The target was the uncharacterized protein aq_1241 from Aquifex aeolicus.

Target sequence: MKWIFLLLSLLIYSCQELPKKYQTPEGKKILEKYKKQYVKGVVILDDKLKEKIPKGERYLIIAVMKEGSSRPVAVLRVKNPDFPYRFKITGKHKIVPEDFIEGKLMLTARISKEPTAGFKRGDLYGFAQAQAGDEDVKILINQVFEEKEK

Starting nanobody, numbered sequentially along the chain: EVQLVESGGGVVQPGGSLRLSCAASGFNIRIYFMYWYRQAAGIERELIARINMFGTAYYVDSVKGRFTISRDNSENTMYLQMNSLRAEDTGLYYCAKSKDPLFADPPDIWGQGTLVTVSS

The predicted pose of the binder on its target:
């Protein structure tokens, strides 16, 4: 752990200068990605689904997929949401901190009785395509998830 | 009921082409990873191609450049275009879906399979 303290002291000492890795053209591209590591929008519930919202405690789960990933890169969970729901997803919502919210995205919004990652029977959902840095994404929840018993 | 039904298999000469279809019902393929597997006689099923929600495909080396996986979300159907077929491509071809939406999980639902025979 000694070299961890050394790294922290170097960062504090040089806080006004960019680290070496960000001073190259490649490093400047990384910094630009950090600035656009967000997506904003609104989740709209289709009127036809209003009576299918779970009674009692419920969650809105917004998952972000990026092109080429095998799982979501970021997740926002909201307890007892009101609709339309305005959201902002940033680097705080990343599942793996070293990953990026970047490029082409697919956002899914899901209303569930449980805050878990898995879709459950009766969950309401919708999706939209977006780009990292988009501020007006509209996600229409207009589908009911059906699972097969047995 | 969640179902997958393959079609388009048949007998073809080496160097020939076939197009397989995988019709899905009871679920929306748009939010799942979709797969093609094949099974030669006496061998376990092997993954040959995968396609995600963006249409991005993965292929094993043995079919790369010869096979093309695609999806038509409006028809809820996945395809496998097979070109430059070889004798070793003979086998039963299955489509499958990932267990959970948004995750490249092992398959939980399979089609019945469609037979491809490549013979001179």
């Amino acid at each position: 752990m000694k070299w961890i303290f050394l790294l922290l002291s170097l960062l504090i000492y040089s806080c006004q200068e960019l680290p070496k890795k960000y001073q190259t053209p490649e490093g400047k591209k990384i910094l630009e990605k950090y600035k656009k590591q967000y997506v904003k929008g609104v989740v709209i519930l289709d009127d036809k689904l209003k009576e299918k919202i779970p009674k009692g405690e419920r969650y809105l789960i917004i998952a972000v997929m990026k092109e080429g990933s095998s799982r979501p890169v970021a997740v926002l969970r909201v307890k007892n949401p009101d609709f339309p729901y305005r959201f902002k997803i940033t680097g705080k919502h990343k599942i793996v901190p070293e990953d990026f919210i970047e490029g082409k995205l697919m956002l899914t919004a899901r209303i569930s009785k449980e805050p878990t990652a898995g879709f459950k029977r009766g969950d309401l959902y919708g999706f939209a395509q977006a780009q990292a840095g988009d501020e007006d994404v509209k996600i229409l929840i207009n589908q009911v998830f059906e699972e097969k018993e047995k | 009921e969640v179902q997958l039904v393959e079609s388009g298999g048949g007998v073809v000469q080496p160097g020939g082409s076939l197009r397989l279809s995988c019709a899905a019902s009871g679920f929306n393929i748009r939010i799942y990873f979709m797969y093609w597997y094949r099974q030669a006689a006496g061998i376990e099923r092997e993954l040959i191609a995968r396609i995600n929600m963006f249409g991005t495909a993965y292929y094993v080396d043995s079919v790369k450049g010869r096979f093309t996986i695609s999806r038509d979300n409006s028809e809820n159907t996945m395809y496998l275009q097979m070109n430059s077929l070889r004798a070793e491509d003979t086998g039963l071809y299955y489509c499958a879906k990932s267990k959970d939406p948004l995750f490249a999980d092992p398959p939980d639902i399979w089609g019945q399979g469609t037979l491809v025979t490549v013979s001179s």

All structures here, and every verdict on whether a substitution strengthened, weakened or maintained binding, were computed rather than measured.

## Mutant 1: G26W and L102M

G26W in CDR1, paired with L102M in CDR3, was predicted to be neutral. The tryptophan only grazed target E146. Methionine kept the leucine's contacts with target M65, P72 and T108 and added A63, suggesting that this largely nonpolar patch accepted either side chain. The starting nanobody remained the running best.

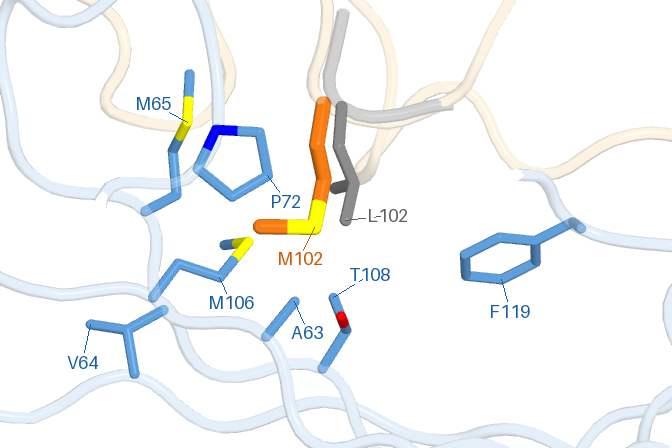
L102M beside target A63, M65, P72 and T108, with the old side chain gray, the new one orange and target residues blue. In every panel, a dashed line is a polar contact in that particular model; the text goes by what most predictions agree on, which may be fewer bonds.

## Mutant 2: L102G and F103R

With L102G and F103R in CDR3, the nanobody was slightly less likely to bind, by the model. Glycine gave up most of the leucine's packing. The phenylalanine had rested against target R71, P72 and A117, whereas arginine held only P72 and brought its positive charge near R71. Repulsion was a plausible cost, though the two substitutions were not separated here, and neither was kept.

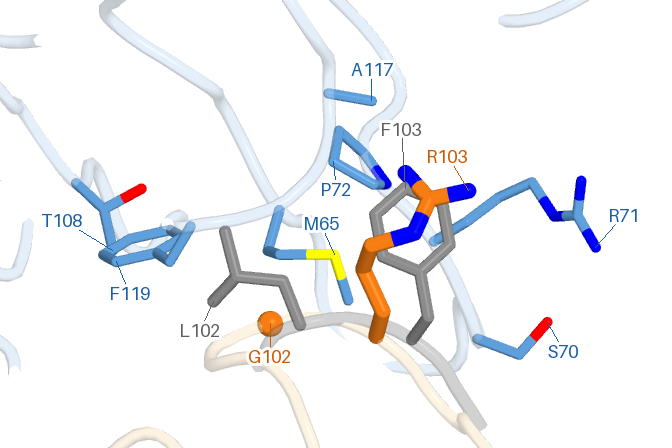
L102G and F103R near target M65, R71, P72 and A117.

## Mutant 3: N52Y

The CDR2 substitution N52Y was predicted to be neutral and was set aside. Asparagine had skimmed target G68 and S69, and the larger tyrosine settled against G68. Elsewhere, binder I31 and Y32 gained contact with target F145 while binder L102 lost target T108, an exchange that brought no evident advantage.

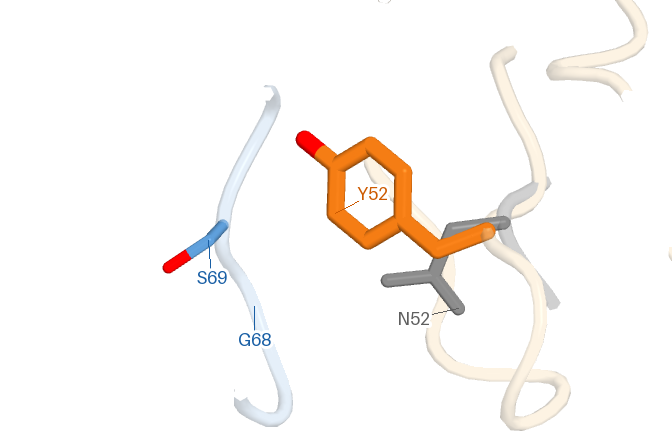
N52Y next to target G68 and S69.

## Mutant 4: A104D

A104D, in CDR3, was predicted to be beneficial and became the running best. The contacts did not explain why: alanine and aspartate both lay against S70 in a target loop, and both made a backbone-to-backbone hydrogen bond with it. Such a bond uses main-chain atoms, so it can survive a change of side chain.

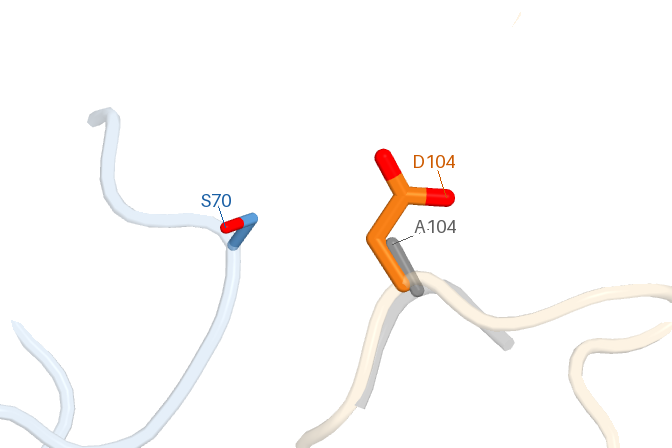
A104D alongside target S70.

## Mutant 5: N28P and F103Y

Combining N28P in CDR1 with F103Y in CDR3 was deleterious in the prediction, so the pair was dropped. Proline lost the asparagine's hydrogen bond to target Q143 and only brushed Y125 and F145, while tyrosine kept the phenylalanine's contacts with target R71, P72 and A117. Binder I31 also left target Y125, and binder Y32 lost a hydrogen bond to target E147. CDR1 may have been seated less well, but either substitution could have been responsible.

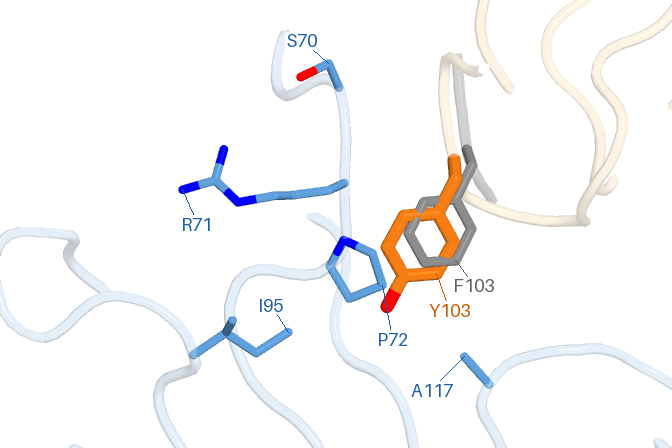
F103Y beside target R71, P72 and A117.

## Mutant 6: M53V and K99R

The mutant carrying M53V in CDR2 and K99R in CDR3 was less likely to bind, by the model, and was discarded. Methionine had spanned target M65 and M106, but the shorter, branched valine reached only M106. Lysine had been at the edge of target K150, and arginine found no stable partner. New salt bridges from binder D100 and D108 to target K148 and K150, respectively, did not rescue the pair, perhaps because the lost nonpolar packing mattered more.

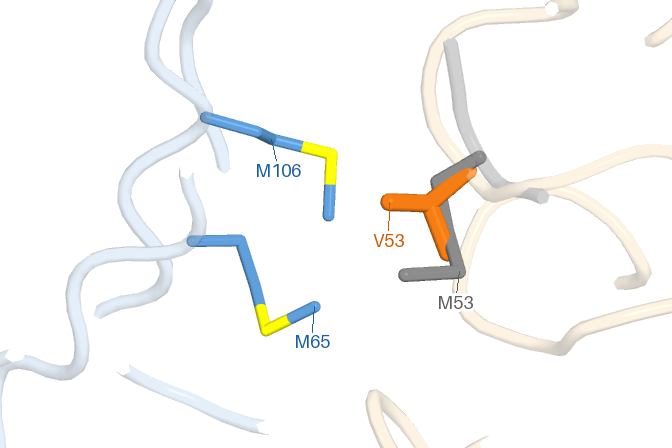
M53V with target M65 and M106.

## Mutant 7: N52M and P101A

Together, N52M in CDR2 and P101A in CDR3 were predicted to be deleterious and were not retained. Methionine lay along target G68 and S69, where asparagine had made little contact. Proline had touched both F119 and F145 of the target, while alanine kept only F119. Hydrogen bonds from binder N28 and Y32 to target Q143 and E147 also disappeared, so the cost could have arisen in several places.

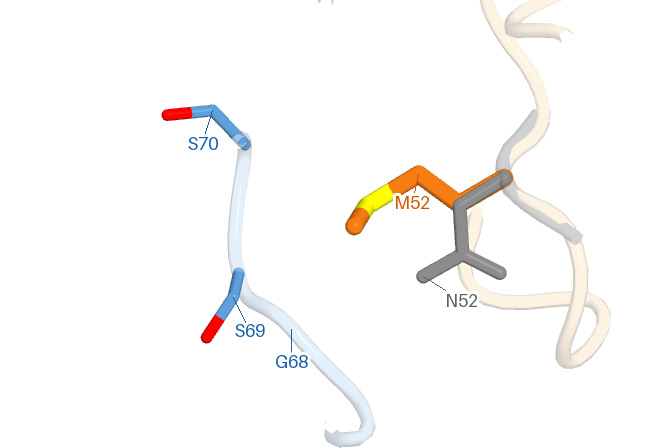
N52M near target G68, S69 and S70.

## Mutant 8: N28P and D100N

N28P in CDR1, this time with D100N in CDR3, made the nanobody more likely to bind, by the model. Proline replaced the hydrogen bond to target Q143 with packing against F127 and Q143. At binder position 100, where aspartate had lacked a lasting partner, asparagine hydrogen-bonded to the backbone of target F119.

Binder R30 also gained a hydrogen bond to target Q129, and binder I31 and L102 reached target M106 and A63, respectively. A closer fit against the target's strands may have outweighed the loss of several contacts with target E147. Both substitutions entered the running best, with the credit unresolved.

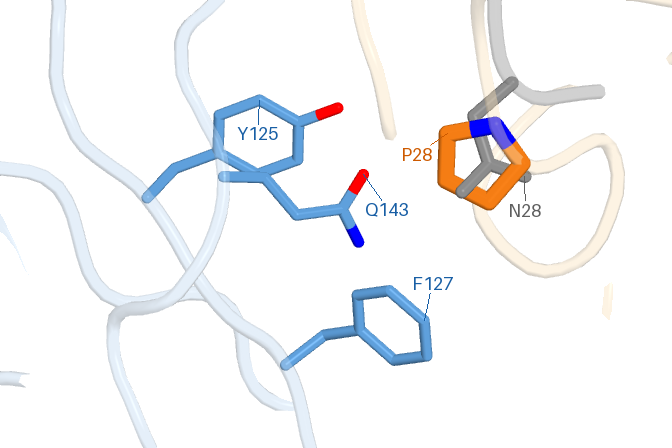
N28P beside target Y125, F127 and Q143.

## Mutant 9: I31L and N100W

The prediction for I31L in CDR1 with N100W in CDR3 was strongly deleterious, and the running best stood. Isoleucine had nestled among target M106, Y125 and F127, and asparagine had bonded to the backbone of target F119. The mutant could not be placed reliably on the target, leaving no new contacts to interpret. Altered branching, the tryptophan's bulk or both might have spoiled the fit.

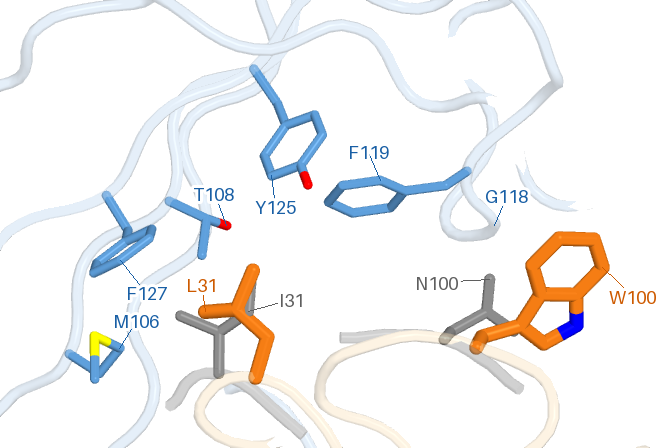
I31L and N100W with target M106, F119, Y125 and F127.

## Mutant 10: K99R and D108S

Two CDR3 substitutions, K99R and D108S, were jointly predicted to be beneficial and were carried forward. Neither old residue had engaged the target consistently. Arginine now hydrogen-bonded to the backbone of target F119 and leaned on F145, while serine hydrogen-bonded to target E147. That glutamate also regained a salt bridge with binder K97 and met binder I109.

Removing a negative charge plausibly let CDR3 approach this acidic stretch. Arginine had found no partner in mutant 6, so its contacts seemed to depend on the surrounding sequence.

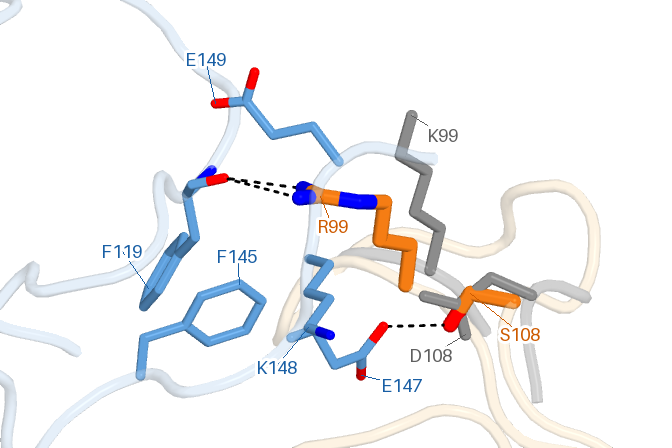
K99R and D108S near target F119, F145 and E147.

## Mutant 11: L102G

On its own, L102G in CDR3 was predicted to be neutral and was not adopted. Leucine had covered target A63, M65, P72, M106 and T108, whereas glycine made only glancing contact with M65 and the S70 to P72 loop. The contacts did not explain why so much packing was dispensable. The result did hint that F103R had been the liability in mutant 2, although the background differed.

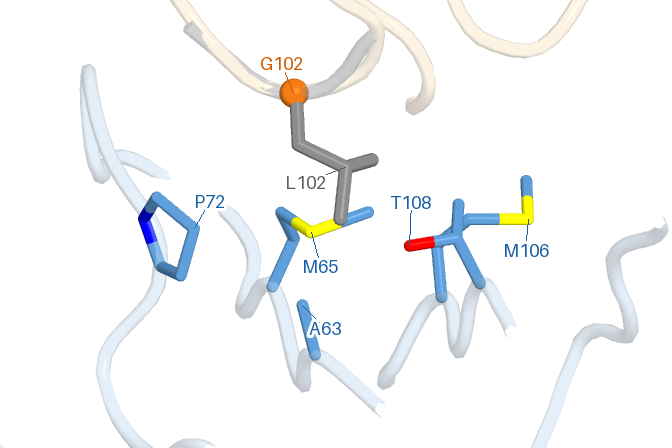
L102G with target A63, M65, P72, M106 and T108.

## Mutant 12: R30Q and L102G

Pairing R30Q in CDR1 with L102G left the nanobody about as likely to bind as the running best, by the model. Glycine again shed the leucine's packing. Glutamine lost the arginine's hydrogen bond to target Q129, but stayed against F127 and touched M106, suggesting that the bond contributed little. Neither substitution was kept.

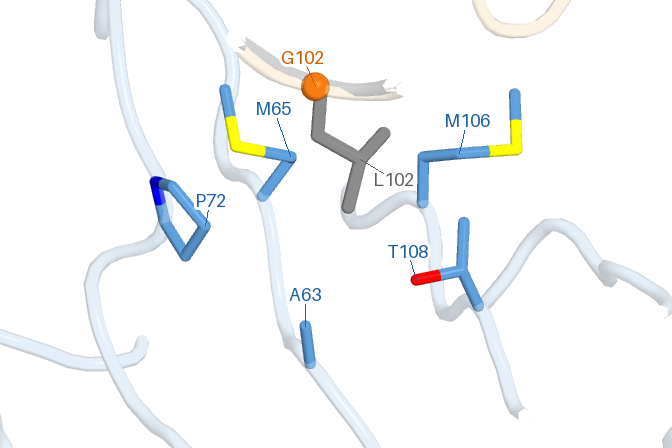
L102G, from the pair with R30Q, near target M65, P72 and T108.

## Mutant 13: R99H

R99H in CDR3 came out neutral in the prediction, and arginine stayed. Histidine gave up the contacts with target F119 and F145 for a hydrogen bond to E147 and packing against K150. Binder T56 also gained a hydrogen bond to target E67. One set of interactions apparently made up for the other.

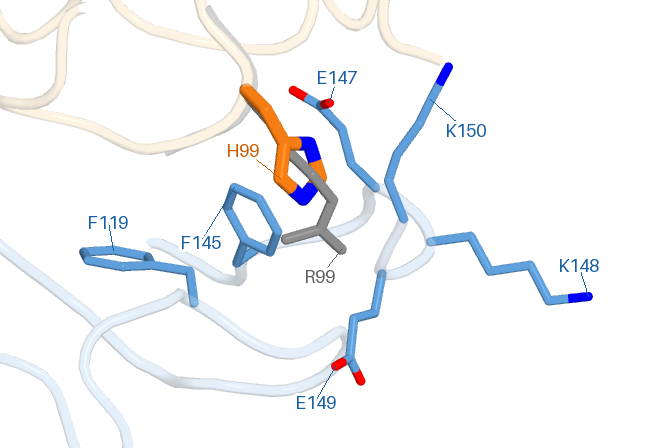
R99H among target F119, F145, E147 and K150.

## Mutant 14: F54K

With F54K in CDR2, the nanobody was far less likely to bind, by the model, and the substitution was rejected. The phenylalanine had lain across target M65, K66 and E67 as well as K104, L105 and M106. No trustworthy arrangement of the mutant complex emerged. Lysine probably could not replace the ring's broad nonpolar face, and its charge would have been poorly suited to a site flanked by target lysines.

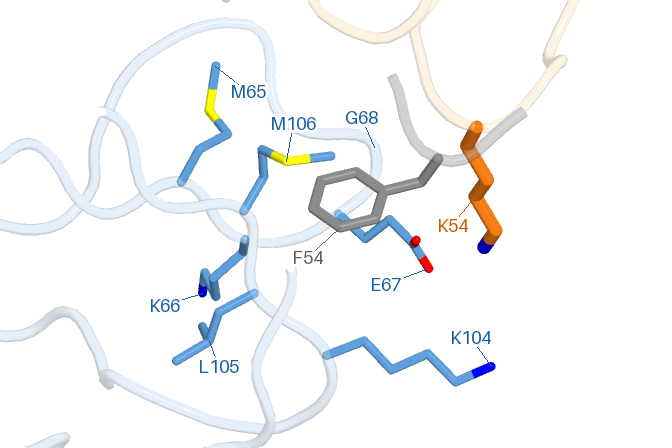
F54K with target M65, K66, K104 and M106.

## Mutant 15: F103S and D104L

The adjacent CDR3 substitutions F103S and D104L were predicted to be beneficial, giving a new running best. Serine relinquished the ring's contacts with target R71 and P72 and scarcely reached S70. Leucine preserved both the packing and the main-chain hydrogen bond with target S70, and binder R30 gained contact with target M106. These contacts did not readily account for the improvement, and neither substitution was tested alone.

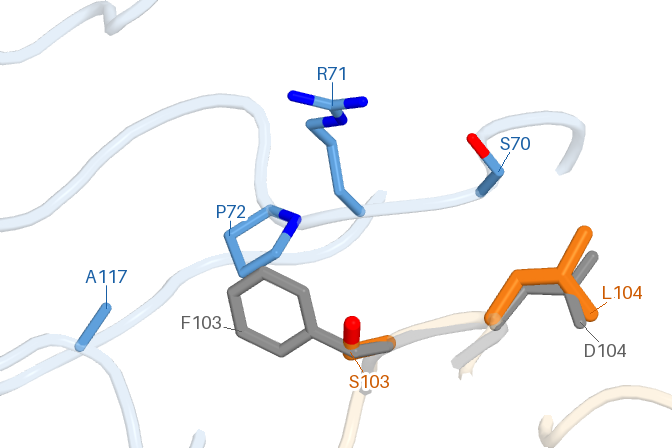
F103S and D104L beside target S70, R71 and P72.

## Mutant 16: N52V and I109K

By the model, N52V in CDR2 with I109K in CDR3 made binding less likely, so both were dropped. Neither asparagine nor valine held a persistent target contact, and lysine lay against target E147 as isoleucine had. Binder F54, however, lost target M65 and K66 and picked up Q129. That shift may have been the cost, though which substitution caused it was unclear.

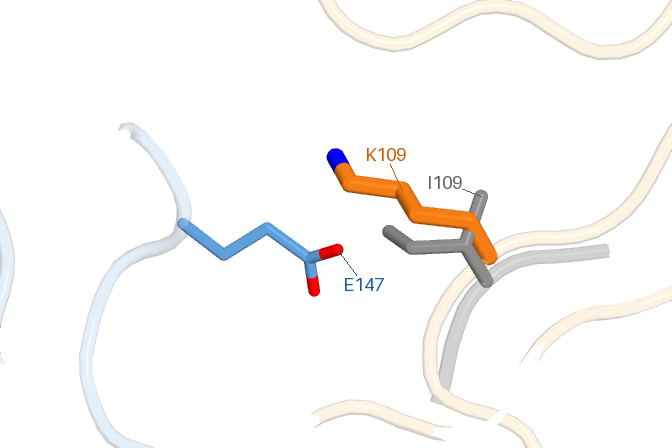
I109K next to target E147.

## Mutant 17: P101M

P101M in CDR3 was predicted to be strongly deleterious, and proline was retained. Methionine actually touched more of the target, adding Y125 and F145 to the proline's contact with F119. However, binder R99 lost its hold on target F119 and F145, and binder M53 lost target M106. The longer side chain may have displaced its neighbor, or the loop may have needed proline's backbone constraint, which would also fit the result with P101A in mutant 7.

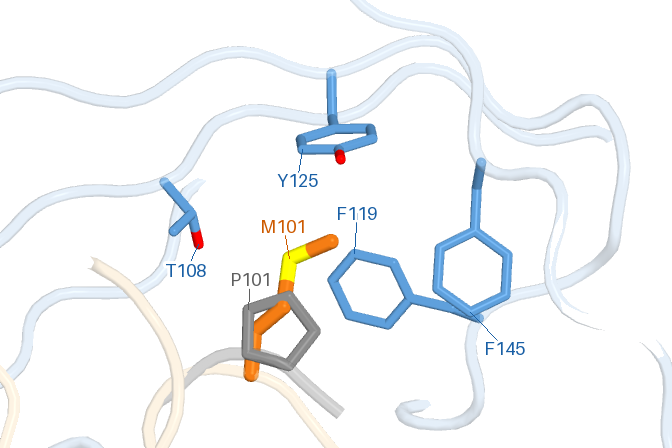
P101M among target F119, Y125 and F145.

## Mutant 18: R30Q and N100D

R30Q in CDR1 with N100D in CDR3 was predicted to be neutral, leaving the running best unchanged. Glutamine kept the packing against target M106 and F127 without the bond to Q129. Aspartate maintained the hydrogen bond to the backbone of target F119 and also rested against that residue, so in this background the interaction did not appear to require asparagine.

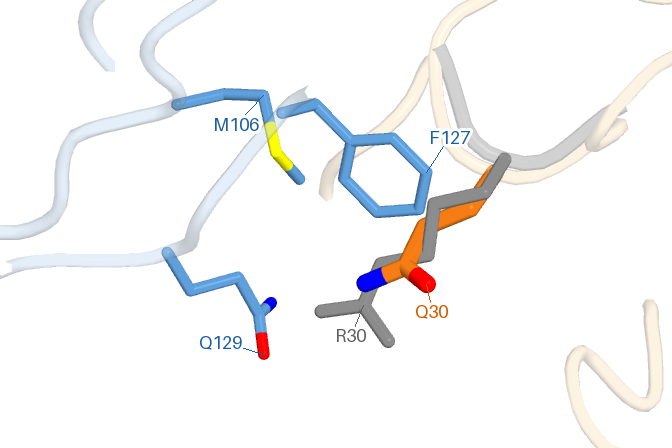
R30Q beside target M106, F127 and Q129.

## The overall best and what the predictions favored

Mutant 15 was the overall best, differing from the start by N28P, K99R, D100N, F103S, A104L and D108S. By the model, it was far more likely to bind than the starting nanobody, and its interface was predicted with confidence.

Final sequence: EVQLVESGGGVVQPGGSLRLSCAASGFPIRIYFMYWYRQAAGIERELIARINMFGTAYYVDSVKGRFTISRDNSENTMYLQMNSLRAEDTGLYYCAKSRNPLSLDPPSIWGQGTLVTVSS

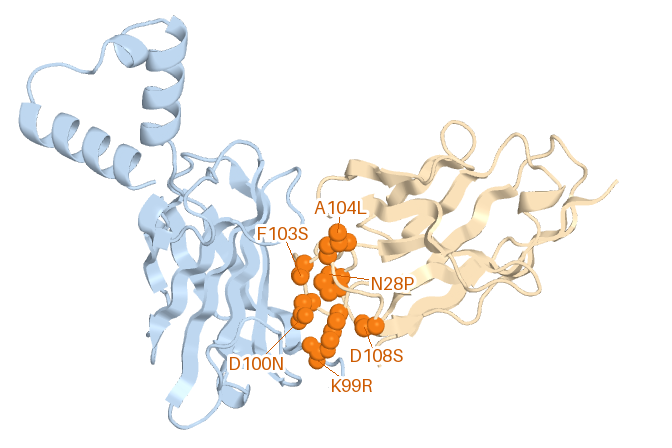
The whole final complex, with the target pale blue, the binder pale orange and side chains that differ from the start as orange spheres.

The predictions favored a nonpolar binder surface over the target's strands: aromatic F54 and long, flexible M53 against target M65 and M106, F33 beside target M65, and P28 and I31 against target Y125 and F127. In CDR3 they favored proline at 101 against target F119, with hydrogen-bonding side chains at 99 and 100. Target E147 was well matched by binder K97 and a small, uncharged polar residue at 108. Binder position 104 held target S70 through its backbone with every side chain tried, and did best as leucine next to serine at 103.

Binder positions 30 and 102 were tolerant despite their contacts. The predictions argued most clearly against lysine at 54 and methionine at 101. On the less certain evidence of paired substitutions, they also disfavored shortening M53, placing arginine near target R71, and combining I31L with a bulky residue at 100.